Biochemist: The target is a Pseudomonas phage tail protein: MANQARGQRDYLLSVAAIRIAPLQDAADLDEATTAEVALLKKWKQYRVAVNRVPDQPDYPLSITWPVEPS

The starting nanobody, numbered sequentially, is: QVQLVESGGGLVQAGGSLRLSCAASERIGSFAEMGWFRQAPGKEREFVAAIALDVDVTDYADSVKGRFTISRDNNKNTISLQMNSLKPEDTAVYYCAAARNPRGTRRLRSYDHWGQGTQVTVSS

This is the structural model for those sequences.
């Protein structure tokens, strides 16, 4: 149960990293659109929430996984 | 040739409200962003508000946040700016603008199309 939860968290962190990298590049180059800035913030918030899953009260027996940005 | 036409400007007392409207000659969905800028006498044109039209995400200058609301109406092919709790410092010509390929946020240079402006005057 704890090993499966760590595996899922690490997978979701890797997905978030892939999504964040190009948005962060656009922001760093001062080329991000208004939509891209908002999406970058949502993915960063998601990544923080995923990283903190082990802090949930009933972890790892009951887990609420954050919802990916759309 | 895109045309943007602002309306709704006028004279209002401090604490009052105005609603600006901007009509576009083509579907506003063809633009990535539309927004409002303003220019007071002797000052540079400054950003007020923008909306990313594909996702309805909004952005506001700090000086107007909480008082102004940008919105869109696809049926009327317009964007609007609801301006509440107006202050004398809000006195300016307000311009509607549209961008097809914005680069960065809040930048005048991202906006390819501009209206002629509408005067807003806020008296004490």
């Amino acid at each position: 149960m704890a090993n499966q939860a760590r595996g899922q968290r690490d997978y979701l962190l890797s997905v978030a990293a892939i999504r964040i990298a190009p948005l962060q590049d656009a922001a760093d180059l001062d080329e991000a659109t208004t939509a891209e800035v908002a999406l970058l913030k949502k993915w960063k918030q998601y990544r923080v929430a995923v990283n903190r899953v082990p802090d949930q009260p009933d972890y790892p027996l009951s887990i609420t996984w954050p919802v990916e940005p759309s | 040739q895109v045309q943007l036409v602002e309306s709704g400007g006028g004279l209002v007392q401090a604490g009052g409200s105005l609603r600006l409207s901007c009509a576009a000659s083509e579907r506003i969905g063809s633009f990535a962003e539309m927004g409002w800028f303003r220019q007071a006498p002797g000052k540079e044109r400054e950003f007020v508000a923008a909306i990313a039209l594909d996702v309805d995400v909004t952005d506001y200058a700090d000086s107007v946040k909480g008082r102004f609301t940008i919105s869109r109406d696809n049926n009327k092919n317009t964007i609007s700016l609801q301006m509440n709790s107006l202050k004398p410092e809000d006195t300016a010509v307000y311009y509607c603008a549209a961008a097809r390929n914005p680069r960065g946020t809040r930048r005048l240079r991202s906006y390819d199309h501009w209206g002629q402006g509408t005067q807003v005057t806020v008296s004490s």

Every structure and binding effect here is computed, not measured.

If the binder carries A52D, is binding predicted to strengthen? A52, in CDR2, rests against target T34 and A35.

Structural biologist: No, it is predicted to weaken sharply, with no reliable pose. The start of this target helix probably leaves little room for a larger, charged group.

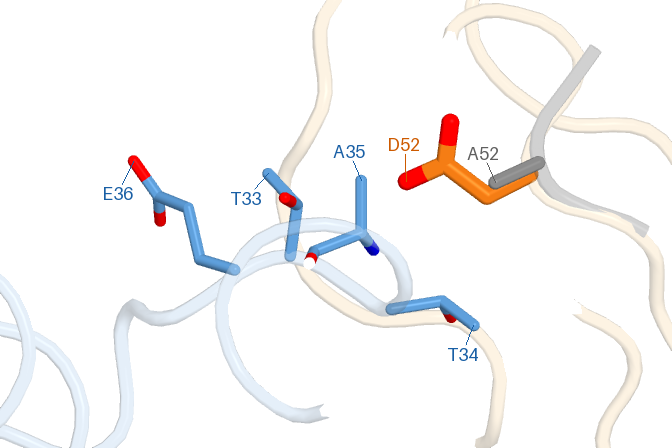
A52D overlaid on the parent's pose near target T33 to E36, with the old side chain gray, the new orange and target residues blue. Throughout, dashed lines are the polar contacts of just the one model drawn; some don't hold up in repeat predictions, and the text doesn't count them.

Biochemist: Is a mutant with A52G and, in CDR3, G104P and T105F expected to keep, gain or lose binding? G104 makes backbone hydrogen bonds with target E31 and A32, while T105 grazes A32, T33, T34 and V37.

Structural biologist: Likely to gain, so it becomes the parent. F105 covers those four residues and hydrogen-bonds to A32 backbone to backbone. P104 leans on E31, and G52 just brushes T34. Binder V55 and V57 gain contacts, though R103 and R107 lose salt bridges. Better nonpolar packing may outweigh that, but no single substitution can be credited.

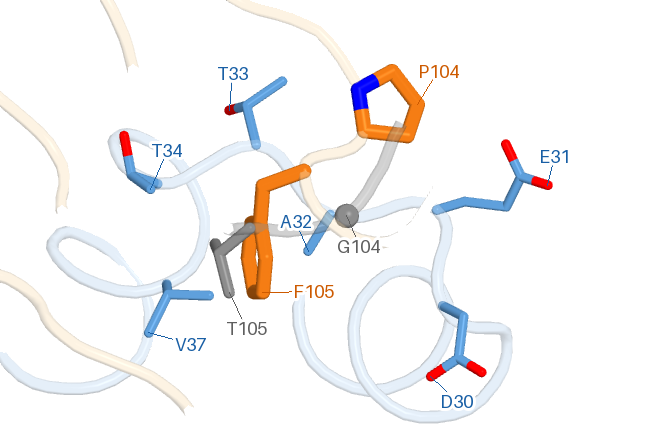
T105F and G104P beside target D30 to T34 and V37.

Biochemist: Evaluate P102D for affinity. This CDR3 proline lies against target T33.

Structural biologist: Predicted affinity increases, and we keep it. D102 contacts T33 and T34, hydrogen-bonding to T34 and to the backbone of T34 and A35, while binder E33 loses its bonds to T34. Aspartate probably caps the helix, whose first backbone NH groups need partners.

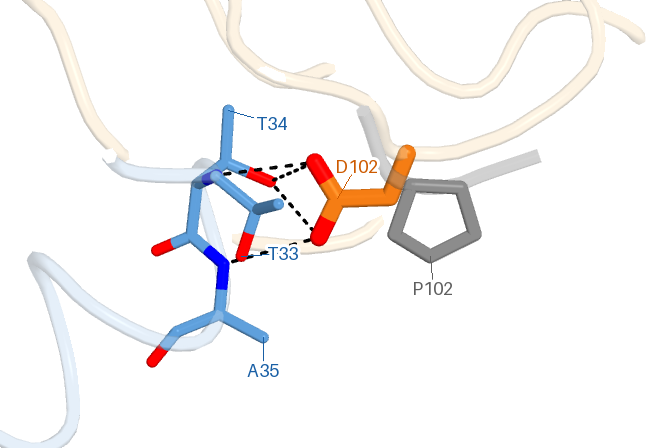
P102D beside target T33, T34 and A35.

Biochemist: Does G52R make the binder stick better? The glycine only skims target T34.

Structural biologist: No, modelled binding is far worse, and no convincing complex emerges. With both aspartate and arginine failing here, size looks more important than the sign of the charge.

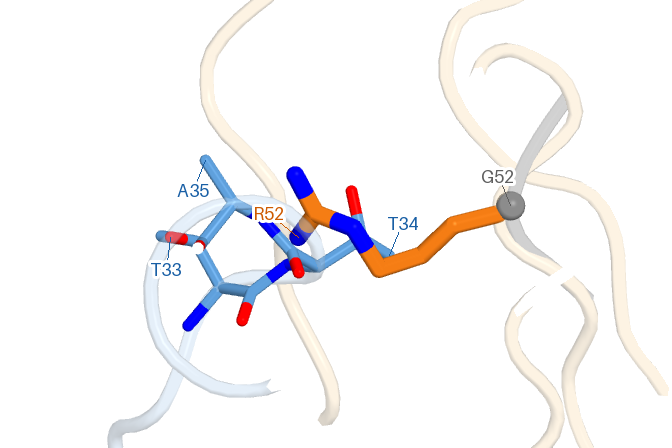
G52R overlaid on the parent's pose near target T33, T34 and A35.

Biochemist: How does G52K, at that same glycine by target T34, fare against the parent?

Structural biologist: It fares far worse in the prediction, again without a dependable pose. Lysine is slimmer than arginine, but presumably still too long.

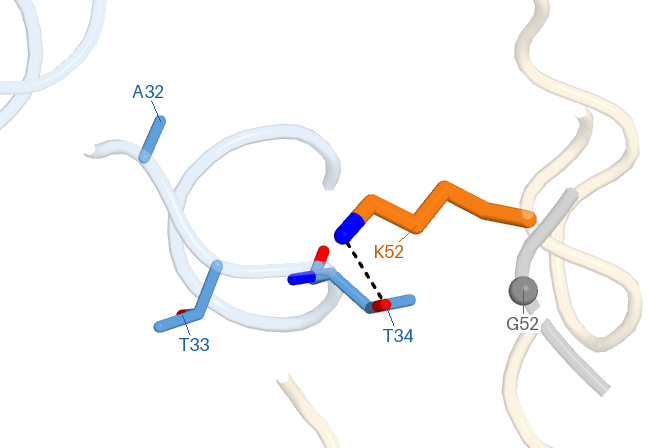
G52K near target A32, T33 and T34.

Biochemist: Is D54K beneficial, detrimental or neutral? This CDR2 aspartate has no lasting target contact.

Structural biologist: Beneficial, as computed, and it carries forward. K54 has no lasting contact either. Reversing the charge might suit this acidic region at a distance, but the contacts don't explain the gain.

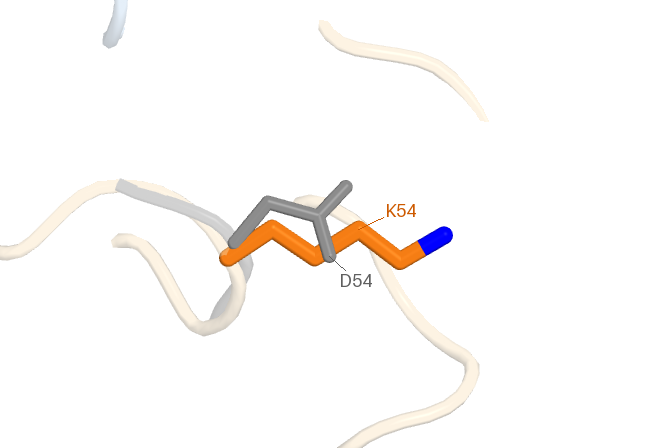
D54K, with no target residue close enough to draw.

Biochemist: Would E33Y, F105I and R107M together strengthen binding? Binder E33, in CDR1, grazes target T34, and F105 covers A32, T33, T34 and V37. R107, in CDR3, now salt-bridges E31 and hydrogen-bonds to the backbone of L29 and D30.

Structural biologist: No, it is expected to weaken greatly. Y33 settles against T34, but I105, while keeping the backbone bond, loses packing with A32 and V37. M107 merely brushes D30 and E31. Losing either the ring or the charge could be responsible.

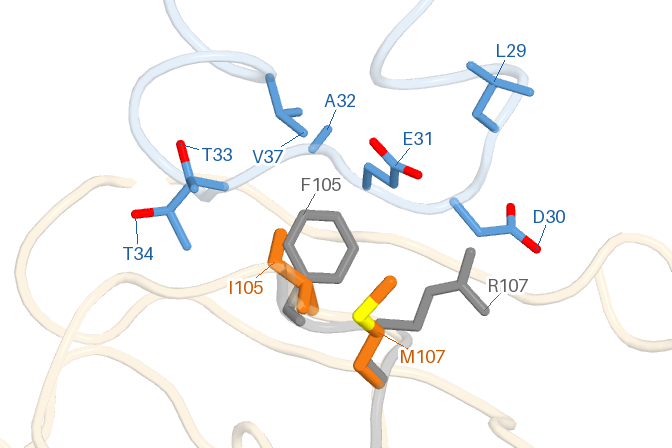
F105I and R107M beside target L29 to T34 and V37.

Biochemist: What do you expect from V55G, D102T and P104Y together? V55, in CDR2, touches target T34, D102 bonds to the helix start, and P104 leans on E31.

Structural biologist: They are likely to lose a great deal of binding, and no trustworthy pose is found. Removing the apparent helix cap is one plausible cause, though the three substitutions cannot be separated.

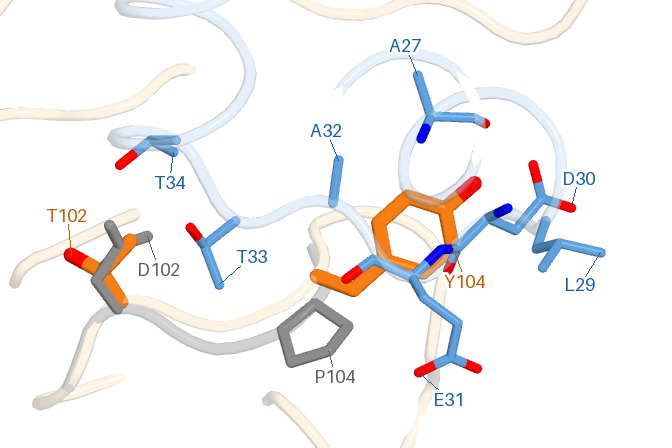
P104Y and D102T overlaid on the parent's pose near target A27 and L29 to T34.

Biochemist: Evaluate G52N with V55I and P104I. In the parent, G52 skims target T34, V55 rests on it, and P104 meets E31.

Structural biologist: Computed affinity decreases steeply, with no settled placement. Crowding at 52 would fit the earlier mutants, but either isoleucine could contribute.

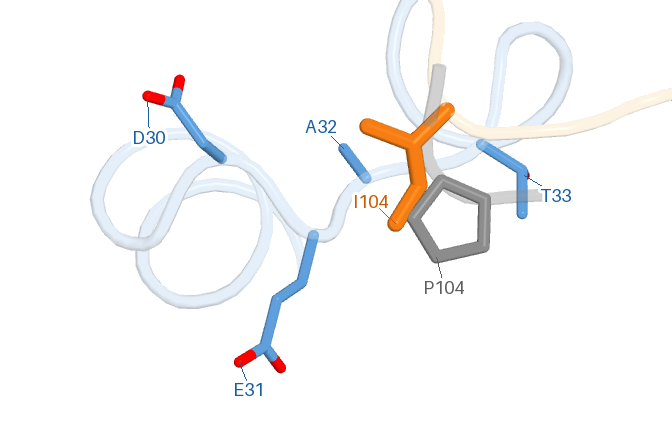
P104I near target D30 to T33.

Biochemist: Does F105P improve binding? The phenylalanine bonds to the backbone of target A32 and lies over A32, T33, T34 and V37.

Structural biologist: No, it makes predicted binding much worse. P105 retains only contact with T34, and binder R107 loses its bond to L29. Proline lacks both the broad ring and a backbone NH, which probably explains the lost packing and A32 bond.

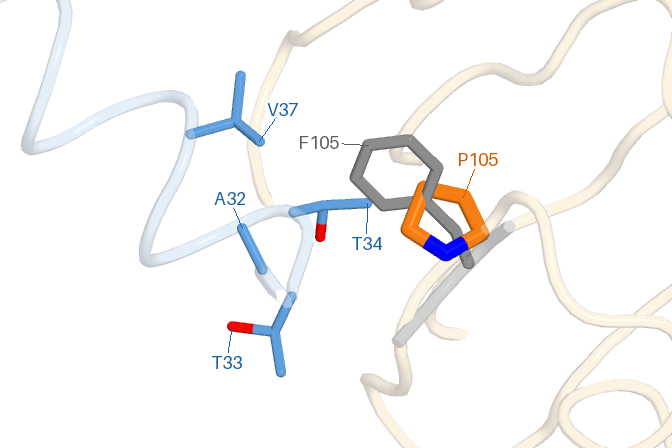
F105P beside target A32, T33, T34 and V37.

Biochemist: How does G29S compare? This CDR1 glycine makes no consistent contact with the target.

Structural biologist: It fares about equally in the model, so the parent stays. The serine makes none either, as one might expect away from the interface.

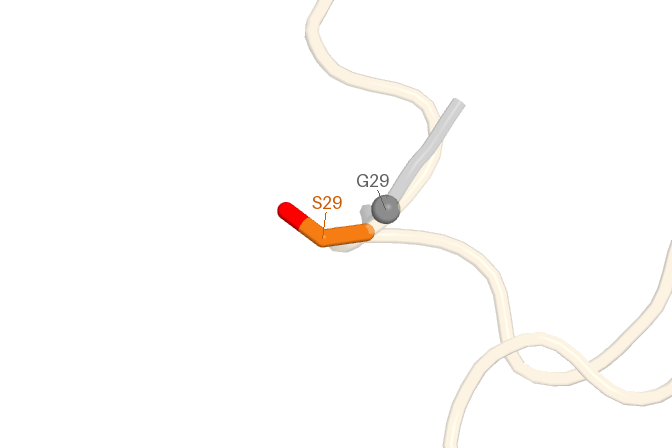
G29S, with no target residue close enough to draw.

Biochemist: Choose a label for F105T with R106Y and R107K. In CDR3, F105 spans target A32 to T34 and V37, R106 lies against D30 and salt-bridges it, and R107 holds L29, D30 and E31.

Structural biologist: Strongly detrimental by prediction, leaving no credible pose. The ring at 105 and the charge at 106 disappear, and lysine offers fewer hydrogen bonds than arginine. Any of these might matter.

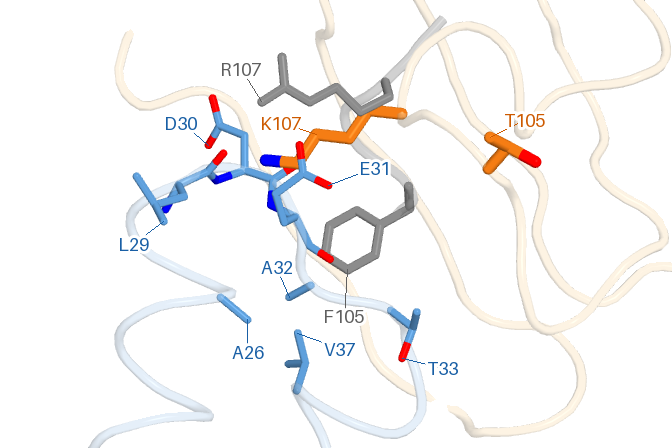
F105T and R107K overlaid on the parent's pose near target A26, L29 to T33 and V37.

Biochemist: If the binder carries just R106L, replacing the arginine paired with target D30, does binding get stronger?

Structural biologist: No, it is predicted to weaken drastically, and the binder cannot be placed reliably. Leucine offers bulk but cannot pair with a carboxylate, suggesting that the salt bridge is important.

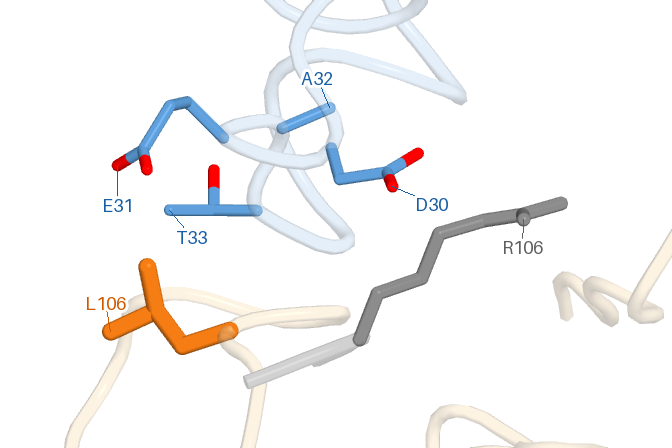
R106L overlaid on the parent's pose near target D30 to T33.

Biochemist: Is a mutant with E33A, N101E and R103G expected to keep, gain or lose binding? Binder E33 grazes target T34. In CDR3, N101 has no stable contact, and R103 brushes A32 and T33.

Structural biologist: Likely to gain, making it the new parent. Binder A33 and G103 keep the same faint contacts, and E101 has none, so the contacts offer no explanation. Trimming two long, little-used side chains may help, but that is conjecture.

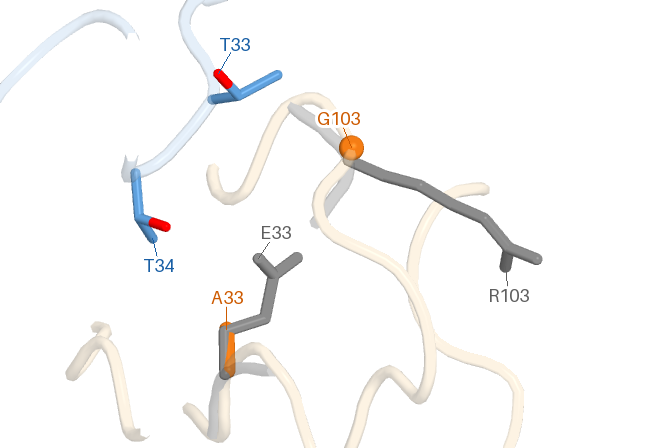
R103G and E33A beside target T33 and T34.

Biochemist: Evaluate R107D. The arginine bonds to the backbone of target L29 and D30 and pairs with E31.

Structural biologist: Modelled affinity decreases. D107 holds no steady contact, and binder R109 also loses its salt bridge to E31. A carboxylate is probably repelled by this acidic loop, and it cannot donate hydrogen bonds to backbone carbonyls.

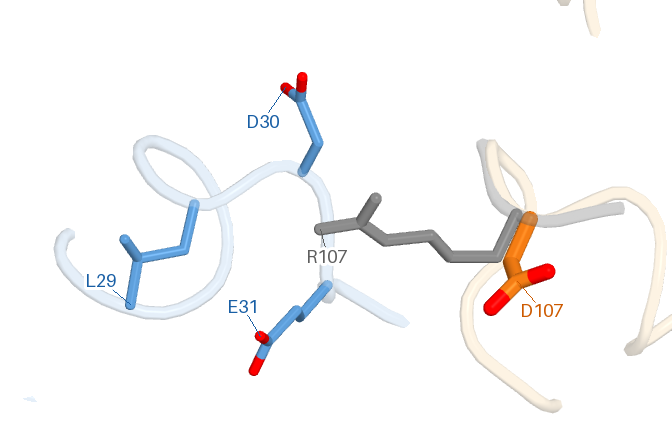
R107D beside target L29, D30 and E31.

Biochemist: Do G52H, F105L and R106K together make it stick better? G52 skims target T34, F105 covers A32 to T34 and V37, and R106 pairs with D30.

Structural biologist: No, predicted binding is far worse, with no well-defined pose. Leucine stays nonpolar and lysine positive, but their shapes differ from the originals, and histidine probably crowds position 52. The blame cannot be apportioned.

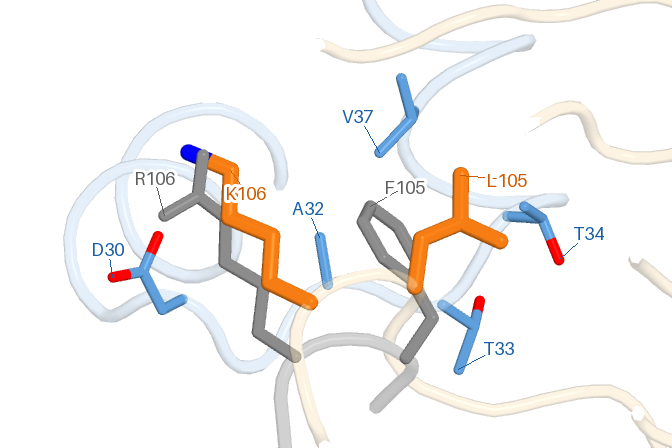
F105L and R106K near target D30, A32, T33, T34 and V37.

Biochemist: Which design is best overall?

Structural biologist: The one with E33A, A52G, D54K, N101E, P102D, R103G, G104P and T105F. It has a confidently modelled interface and is predicted to bind far better than the starting nanobody.

Its sequence is: QVQLVESGGGLVQAGGSLRLSCAASERIGSFAAMGWFRQAPGKEREFVAAIGLKVDVTDYADSVKGRFTISRDNNKNTISLQMNSLKPEDTAVYYCAAAREDGPFRRLRSYDHWGQGTQVTVSS

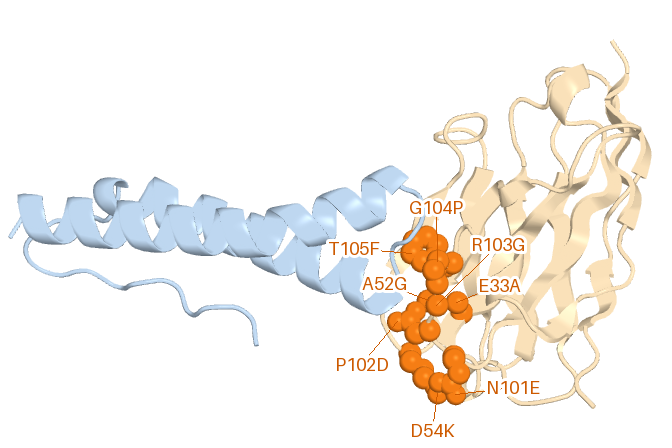
The final complex, target pale blue and binder pale orange, with side chains that differ from the start as orange spheres.

Biochemist: What does this target want from a binder?

Structural biologist: The predictions favor a CDR3 that grips the target's acidic loop and the start of the following helix. Binder D102 supplies a short hydrogen-bond acceptor for T34 and A35. F105 provides a backbone bond to A32 and a broad nonpolar face reaching V37. Arginines at 106, 107 and 109 pair with target D30 and E31, while P104 rests on E31. In CDR2, V55 and V57 add compact nonpolar contacts with T34, and V57 also reaches V37 and A38.

The predictions also favor a tiny residue at 52, and lysine over aspartate at 54, although the reason for the latter is uncertain. They argue against large or charged side chains at 52, proline at 105, leucine in place of the charge at 106, and an acid at 107.